User: The target is the bacterial ribosome maturation factor RimM: MDSFNSKIAKIVGFKGLKGDIKLSLETDFDLICGIKSVMLTAPISALPAESINARVDRLYCEGRLVLLKLKGFADRTACEKLLGYTVYTEKEQLRALDEDEWWIDDLIGLTVYIRHPLKIFGKVSTVYGDSNMTLAVCDKAGKEYLVPFVKALVPVVNIAEGRIEIENIPGLLDESVDDSVDESGDDSEEDQE

The starting binder is: QPPRRNRLRLPGAKYGELRRMMEAMGVPIPGELELEEDEELSEEEEMRMIRALIDHLRREARR

Here is the predicted structure of the unmutated complex.
Amino acid sequence: MDSFNSKIAKIVGFKGLKGDIKLSLETDFDLICGIKSVMLTAPISALPAESINARVDRLYCEGRLVLLKLKGFADRTACEKLLGYTVYTEKEQLRALDEDEWWIDDLIGLTVYIRHPLKIFGKVSTVYGDSNMTLAVCDKAGKEYLVPFVKALVPVVNIAEGRIEIENIPGLLDESVDDSVDESGDDSEEDQE
Amino acid sequence: QPPRRNRLRLPGAKYGELRRMMEAMGVPIPGELELEEDEELSEEEEMRMIRALIDHLRREARR
């Protein structure tokens, strides 16, 4: 069974002649600094599709560069075909998350309950993790709502049970994103709640 | 610049955590809350900030 499902980087170049591989990270370095093995996957445009398992010799920063050395890839010539490959590792090799941290991929698709009373509302359709930290939640009819990912609004996240619970406060789940997108010619002094 | 993390932290009731989230989203802090970074928000203070967040998201969605 292939457990190498955590995308961590893309190979974007090489440094020197001794097999130092330049990475563009897909995640924070502090999460991956202790990994021991990776799977390298060729771009979809490459044929035949190719995946290579490799053990990590060294993963380190040098200035702004993130550099990877792989056991068995001792010089640049051995590494050159890897340009553009995507680097995966096992989730279990990553640093353990704190109690208030979650993988975005684990949040997408969770069942959404509203509280007081507890009722199924819908599912998490997407999550903005960068500066927008917002859940997009779809109800049973497919209408989408934006929920800030904050403790006061999302008091329960339970990955093992596949659910989140949201406080249903006025204005949060009353207007879907689709309901608000009427581009009439009236200027927008119609900002009722 | 390195890619953003694929993990998400859930801010608690501490002023600094919520303020940083709101500033990153371009949401003005309601009133002038001159609180310490590690100060716990009262329920009323927290709800004011959350209201500003919700209102901002609704306004941006209508653009």

Reply: Every structure and effect on binding discussed here is computed, not measured.

User: With that binder as the template, what if Arg4 goes to Ala, Arg5 to Tyr, Leu8 to Ile and Ile50 to Met?

Reply: Affinity is expected to stay about level, so the template stands. Ile8 keeps the backbone hydrogen bond to the target's Trp102 but gives up its Leu107 and Gly129. Tyr5 picks up the target's Gly129 and Asp130, Met50 adds its Ala152, and position 4 remains marginal. Gains and losses may cancel.

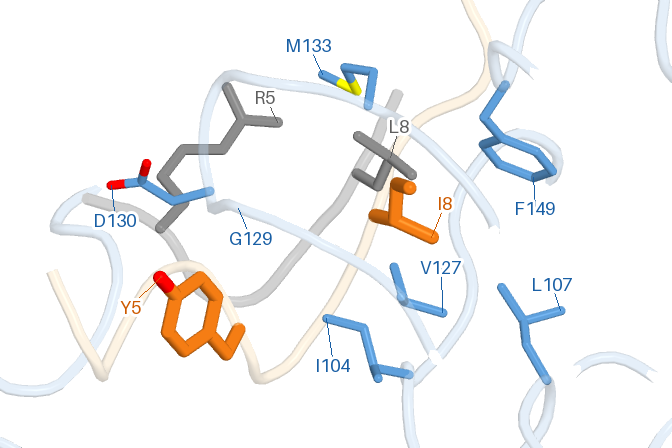
Leu8 to Ile and Arg5 to Tyr near the target's Ile104, Asp130 and Phe149, with old side chains gray, new ones orange and target residues blue. In every panel, a dashed line is a polar contact in that particular model; the text counts only contacts that most of the models share.

User: And Arg5 to Tyr with Leu8 to Gln?

Reply: No real shift in affinity is predicted. Leu8 lies on the binder's strand, against a hydrophobic patch including the target's Ile104, Leu107, Val127, Met133 and Phe149. Polar Gln8 retains only Phe149 and the backbone bond to Trp102, while Tyr5 now reaches the target's Trp103. Strand pairing may matter more here than the side chain.

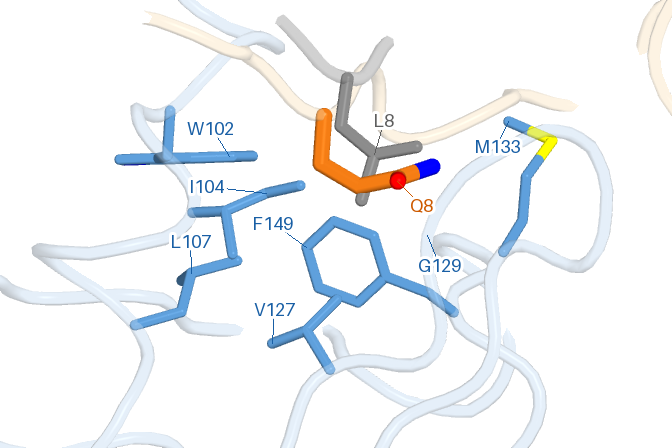
Leu8 to Gln beside the target's Trp102, Met133 and Phe149.

User: What about Arg7 to Ile and Leu53 to Phe?

Reply: This variant is also expected to leave affinity much the same, although the pose moves. Ile7 forfeits salt bridges to the target's Asp30 and Glu101 but still rests on Leu97 and Trp103. It also removes a positive charge near the target's Arg95, which may compensate. Phe53 meets the target's Pro148, as leucine does.

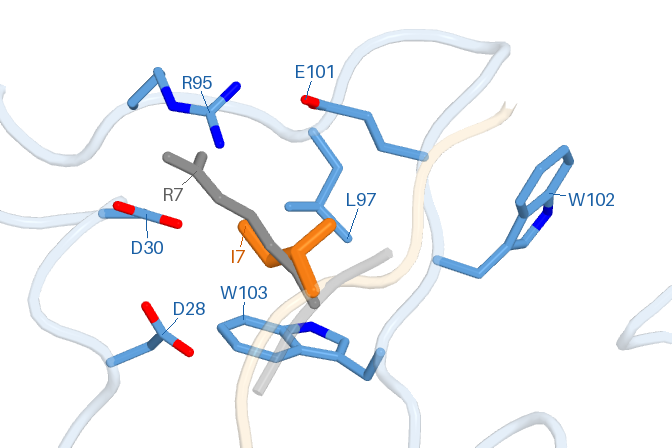
Arg7 to Ile among the target's Asp30, Arg95, Glu101 and Trp103.

User: Glu46 to Leu and Ile50 to Thr?

Reply: The pair is expected to reduce affinity. In the binder's second helix, Ile50 covers the target's Val150 and Leu153, whereas the smaller, more polar threonine reaches only Leu153. Closer contact between Leu46 and the target's Ala152 apparently cannot make up for that.

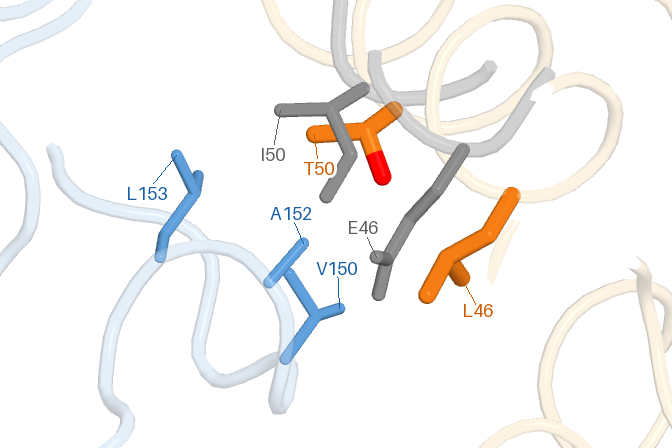
Ile50 to Thr and Glu46 to Leu by the target's Val150, Ala152 and Leu153.

User: How about Gln1 to Ser, Asn6 to Asp, Pro11 to Val and Glu34 to Met?

Reply: These are expected to reduce affinity sharply, and no reliable pose emerges. In the template, Asn6 and Pro11 flank the strand, making backbone bonds to the target's Ile104 and Lys151, respectively. Gln1 and Glu34 have no lasting contacts. Disturbing a flank could be responsible, but no single change can be blamed.

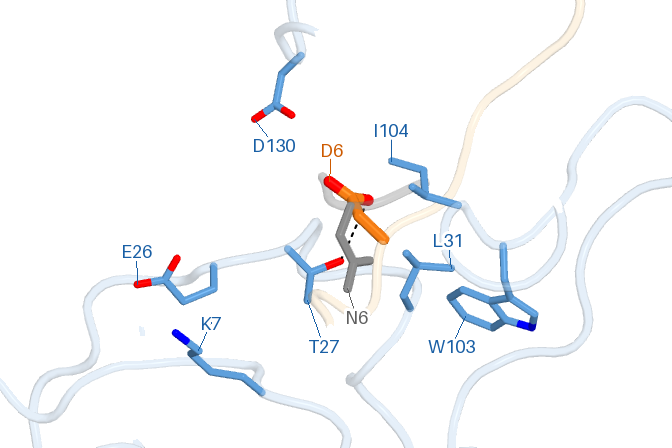
Asn6 to Asp near the target's Trp103, Ile104 and Asp130.

User: Suppose Met25 goes to Phe, Glu46 to Arg, Met47 to Phe and Ile50 to Ala.

Reply: Lower affinity is predicted, with the binder's placement uncertain. Met25 normally touches the target's Asn132, while Glu46 and Met47 only graze the surface. Alanine is probably too short to replace Ile50 against the target's Val150 and Leu153, though the other changes may contribute.

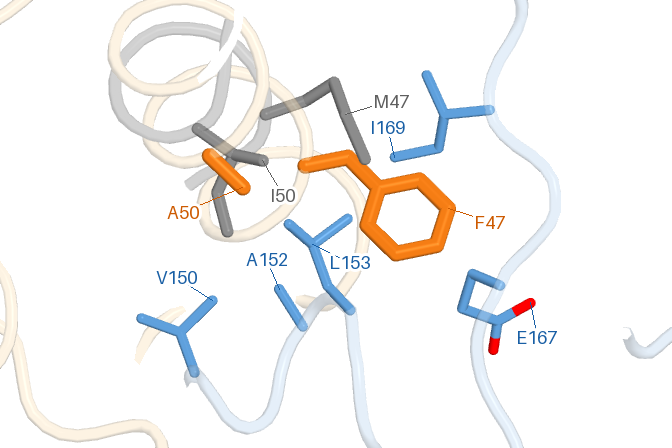
Ile50 to Ala and Met47 to Phe near the target's Val150, Leu153 and Ile169.

User: What do Leu8 to Lys, Met21 to Ala, Met47 to Ile and Arg51 to Tyr do?

Reply: Together they are expected to reduce affinity, and the complex cannot be modelled dependably. Lys8 would bring a charge to the hydrophobic patch, and Ala21 would shorten a first-helix side chain that covers the target's Met133 and Val150. Either could hurt, and the effects at 47 and 51 cannot be separated out.

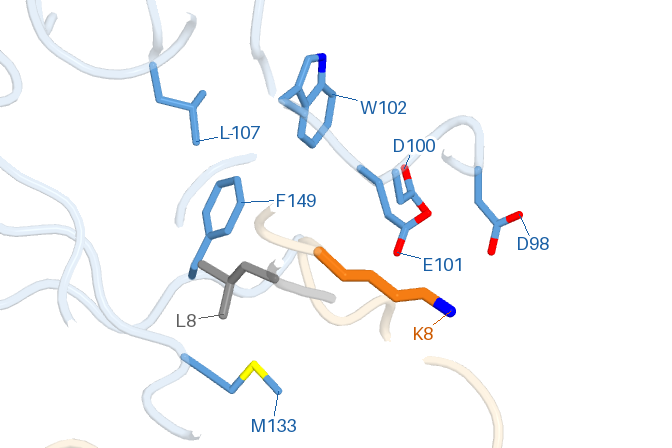
Leu8 to Lys near the target's Trp102, Leu107 and Phe149.

User: And Leu10 to Ser, Leu18 to Glu, Ala24 to Phe and Arg59 to Leu?

Reply: A drop in affinity is expected, again without a trustworthy pose. Leu10 nestles against the target's Phe149, Val150 and Lys151, a space serine would probably fill poorly. Glu18 could put a charge near that same Val150, and Phe24 might crowd the target's Ser131. Arg59 has no stable contact to lose.

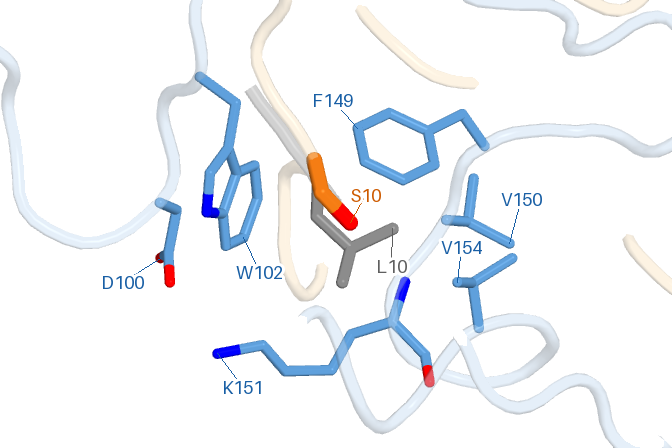
Leu10 to Ser beside the target's Phe149, Val150 and Lys151.

User: What happens with Glu36 to Asn and Arg51 to Tyr?

Reply: This variant is expected to enhance affinity greatly, and it becomes the template. Like arginine, Tyr51 hydrogen-bonds to the backbone of the target's Pro170, but it also lies against Ile169. The binder's Leu18 settles onto the target's Val150 too. Position 36 stays off the interface, so the ring is the likelier cause, though it did not rescue the preceding variant that carried it.

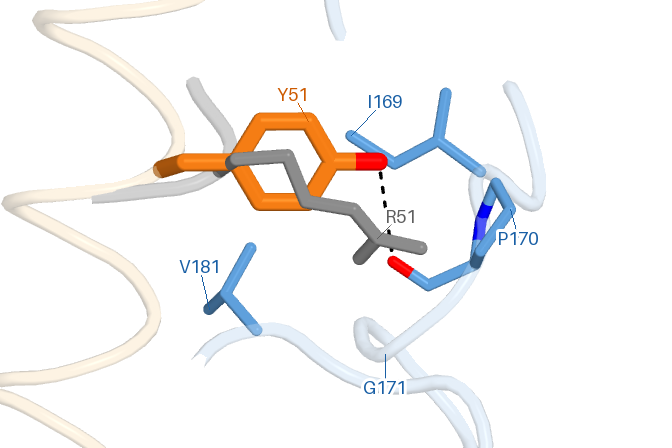
Arg51 to Tyr by the target's Ile169, Pro170 and Gly171.

User: From there, what about Arg4 to Lys, Tyr51 to Arg, Leu53 to Ile and Ile54 to Lys?

Reply: The prediction is a steep fall in affinity, with no well-defined pose. Arg4 is peripheral, but the rest belong to the second helix's binding face, where Leu53 meets the target's Pro148 and Ile54 sits among its Pro148, Ile169 and Leu172. Placing lysine in that nonpolar site while removing the tyrosine ring is plausibly costly.

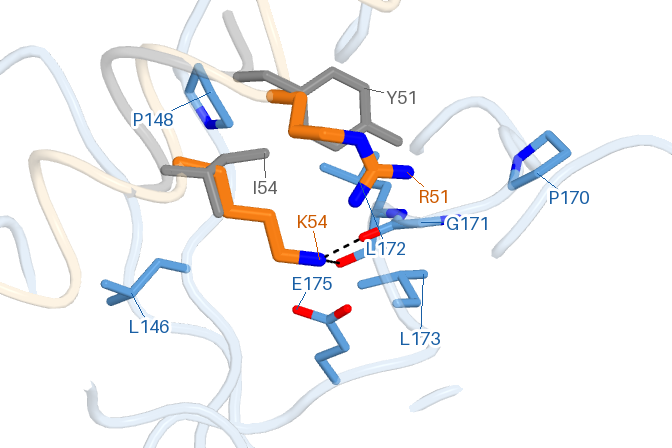
Ile54 to Lys and Tyr51 to Arg near the target's Pro148, Pro170 and Leu172.

User: Gly12 to Asn and Met47 to Gly?

Reply: These are expected to reduce affinity substantially. Met47 rests on the target's Ile169 in this template, and glycine both loses that contact and tends to destabilize helices. Asn12 drops a faint contact with the target's Lys151, and the binder's Leu18 leaves the target's Val150. Either change could be responsible.

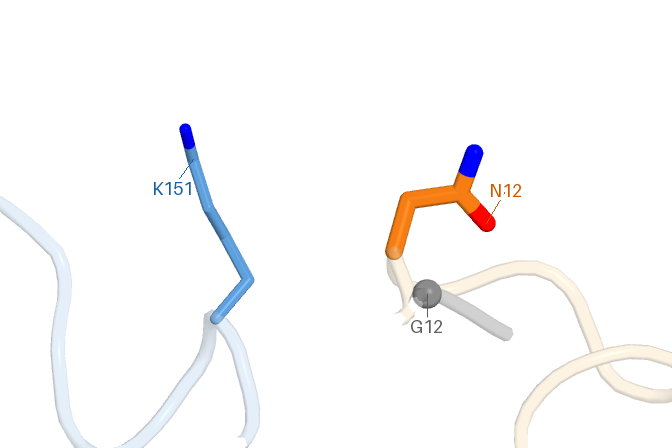
Gly12 to Asn near the target's Lys151.

User: How does the binder fare with Pro2 to Arg, Leu8 to Ile, Met21 to Leu and Tyr51 to Arg?

Reply: Affinity is expected to decline. Arg51 preserves the bond to the target's Pro170 but loses Ile169, suggesting that tyrosine's packing is what sets it apart. Leu21 keeps the target's Met133 but not Val150, Ile8 trades the target's Leu107 for Ile104, and Arg2 makes no steady contact.

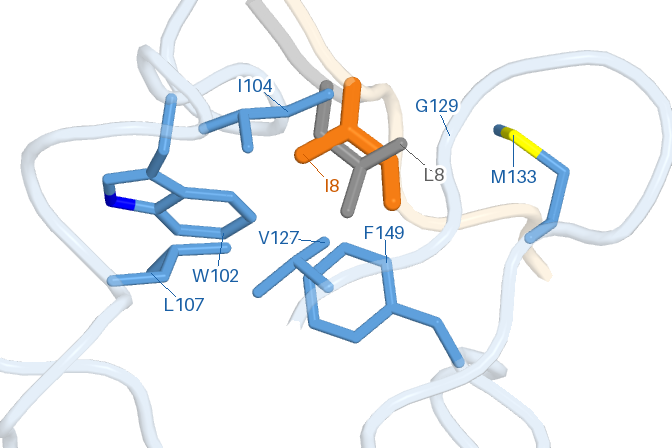
Leu8 to Ile among the target's Ile104, Leu107, Met133 and Phe149.

User: And with Pro3 to Tyr, Gly12 to Ala, Tyr51 to Phe and Arg58 to Ser?

Reply: A large loss of affinity is predicted, and the pose is unresolved. Phenylalanine lacks the hydroxyl that presumably bonds to the target's Pro170. However, Tyr3 also replaces a proline touching the target's Leu25, and the other two changes alter light contacts with its Lys151 and Gly171, so the cause remains open.

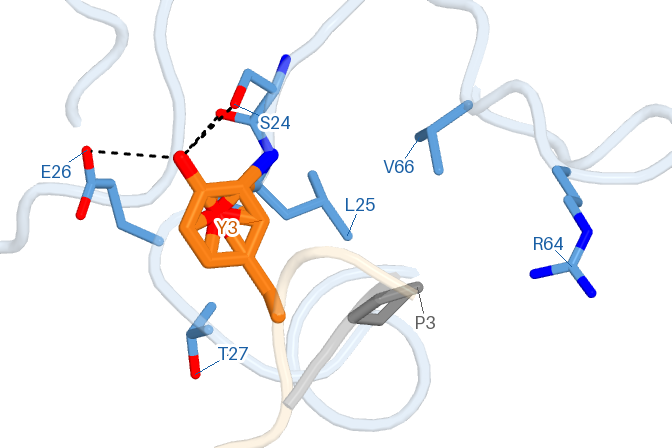
Pro3 to Tyr near the target's Leu25, Arg64 and Val66.

User: What about Pro2 to Val and Tyr51 to Thr?

Reply: This pair is expected to reduce affinity markedly. Thr51 reaches neither the target's Ile169 nor its Pro170, and the binder's Met47 comes away from Ile169 as well. Val2 merely brushes the target's Gly63, so the shorter side chain at 51 is the more likely explanation.

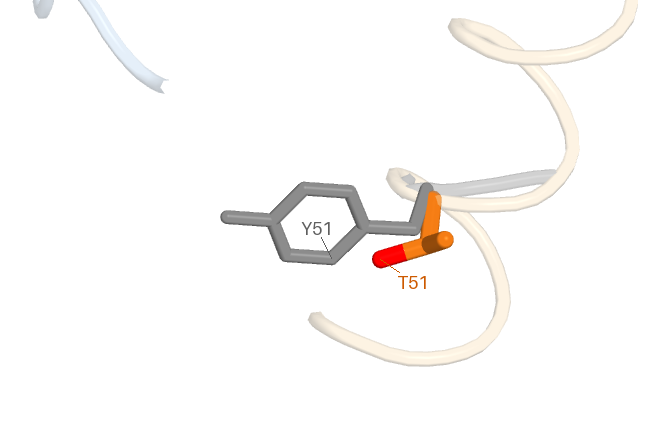
Tyr51 to Thr, with the old binder overlaid on the new pose and no target residue close enough to draw.

User: Arg5 to Ser and Pro11 to Ala?

Reply: These changes are expected to enhance affinity, and both enter the template. Ser5 exchanges packing against the target's Asp28 for hydrogen bonds with Asp30 and Asp130. Ala11 loses the target's Met133 but keeps Val150 and the backbone bond to Lys151, and adds one to Phe149. That probably reflects the backbone NH that proline lacks, though both changes may help.

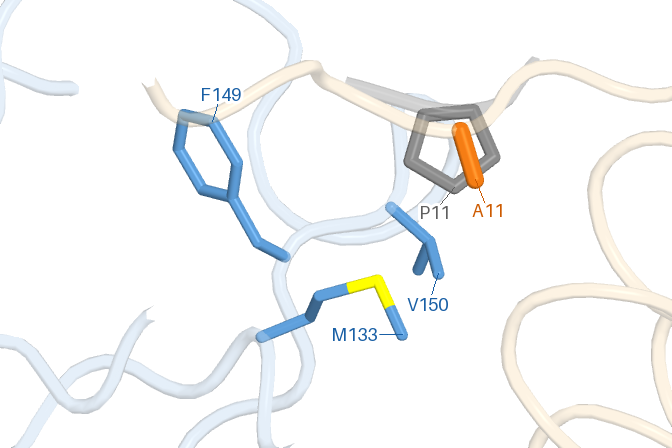
Pro11 to Ala beside the target's Met133, Phe149 and Val150.

User: What of Ala11 to Val, Ala13 to Pro, Leu18 to Tyr and Ala61 to Met?

Reply: Higher affinity is predicted, making this the template. Val11 retains both backbone bonds, so valine alone is unlikely to explain the earlier loss involving it. Tyr18 stays on the target's Val150, and Pro13 skims its Lys151. Met61 packs against the target's Glu144 and Leu146, beyond alanine's effective reach. That may help, but the credit cannot be divided.

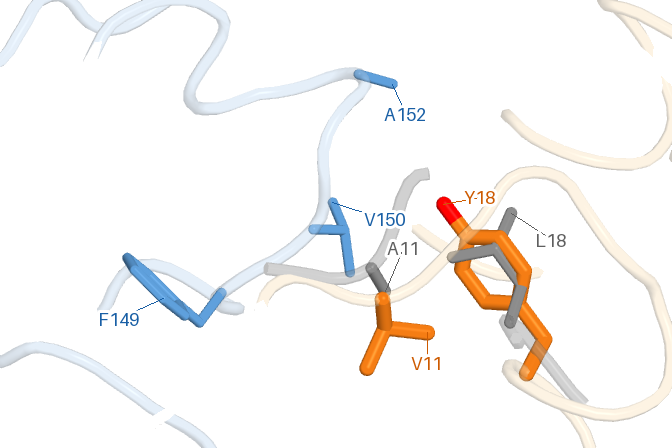
Ala11 to Val and Leu18 to Tyr near the target's Phe149, Val150 and Ala152.

User: Which design is best overall, and what does RimM want from a binder?

Reply: That last variant is best, with a confidently modelled interface and much higher predicted affinity than the start. Its sequence is: QPPRSNRLRLVGPKYGEYRRMMEAMGVPIPGELELNEDEELSEEEEMRMIYALIDHLRREMRR

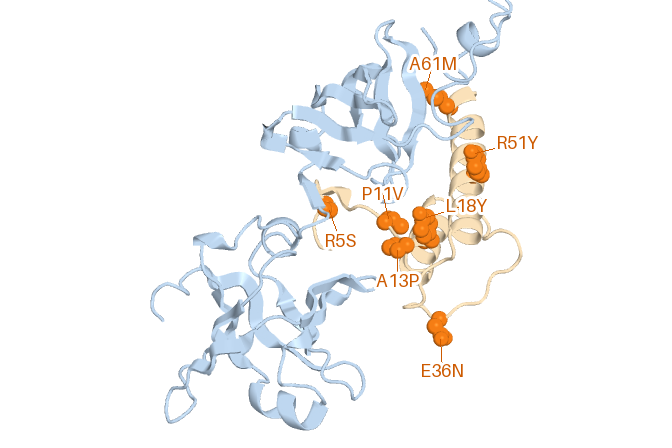
The final complex, with the target pale blue, the binder pale orange and side chains that differ from the start as orange spheres.

The predictions favor a strand and flanking loops whose backbone, at binder positions 6, 8, 10 and 11, bonds to the target's Ile104, Trp102, Asp100, Phe149 and Lys151. Side chains at 7 and 8 appear fairly forgiving, while the best designs have serine at 5, leucine at 10 and alanine or valine at 11.

They also favor nonpolar helix faces: Met21 on the target's Met133 and Val150, and Met47, Ile50, Leu53, Ile54, Leu57 and Met61 across its Leu146, Pro148, Val150, Leu153, Ile169 and Leu172. The strongest apparent preference is tyrosine at 51, which combines packing on the target's Ile169 with a hydrogen bond to Pro170.

The predictions argue against replacing that tyrosine, shrinking positions 10, 21, 47 or 50, and putting lysine at 8 or 54, although each warning comes from changes made in combination.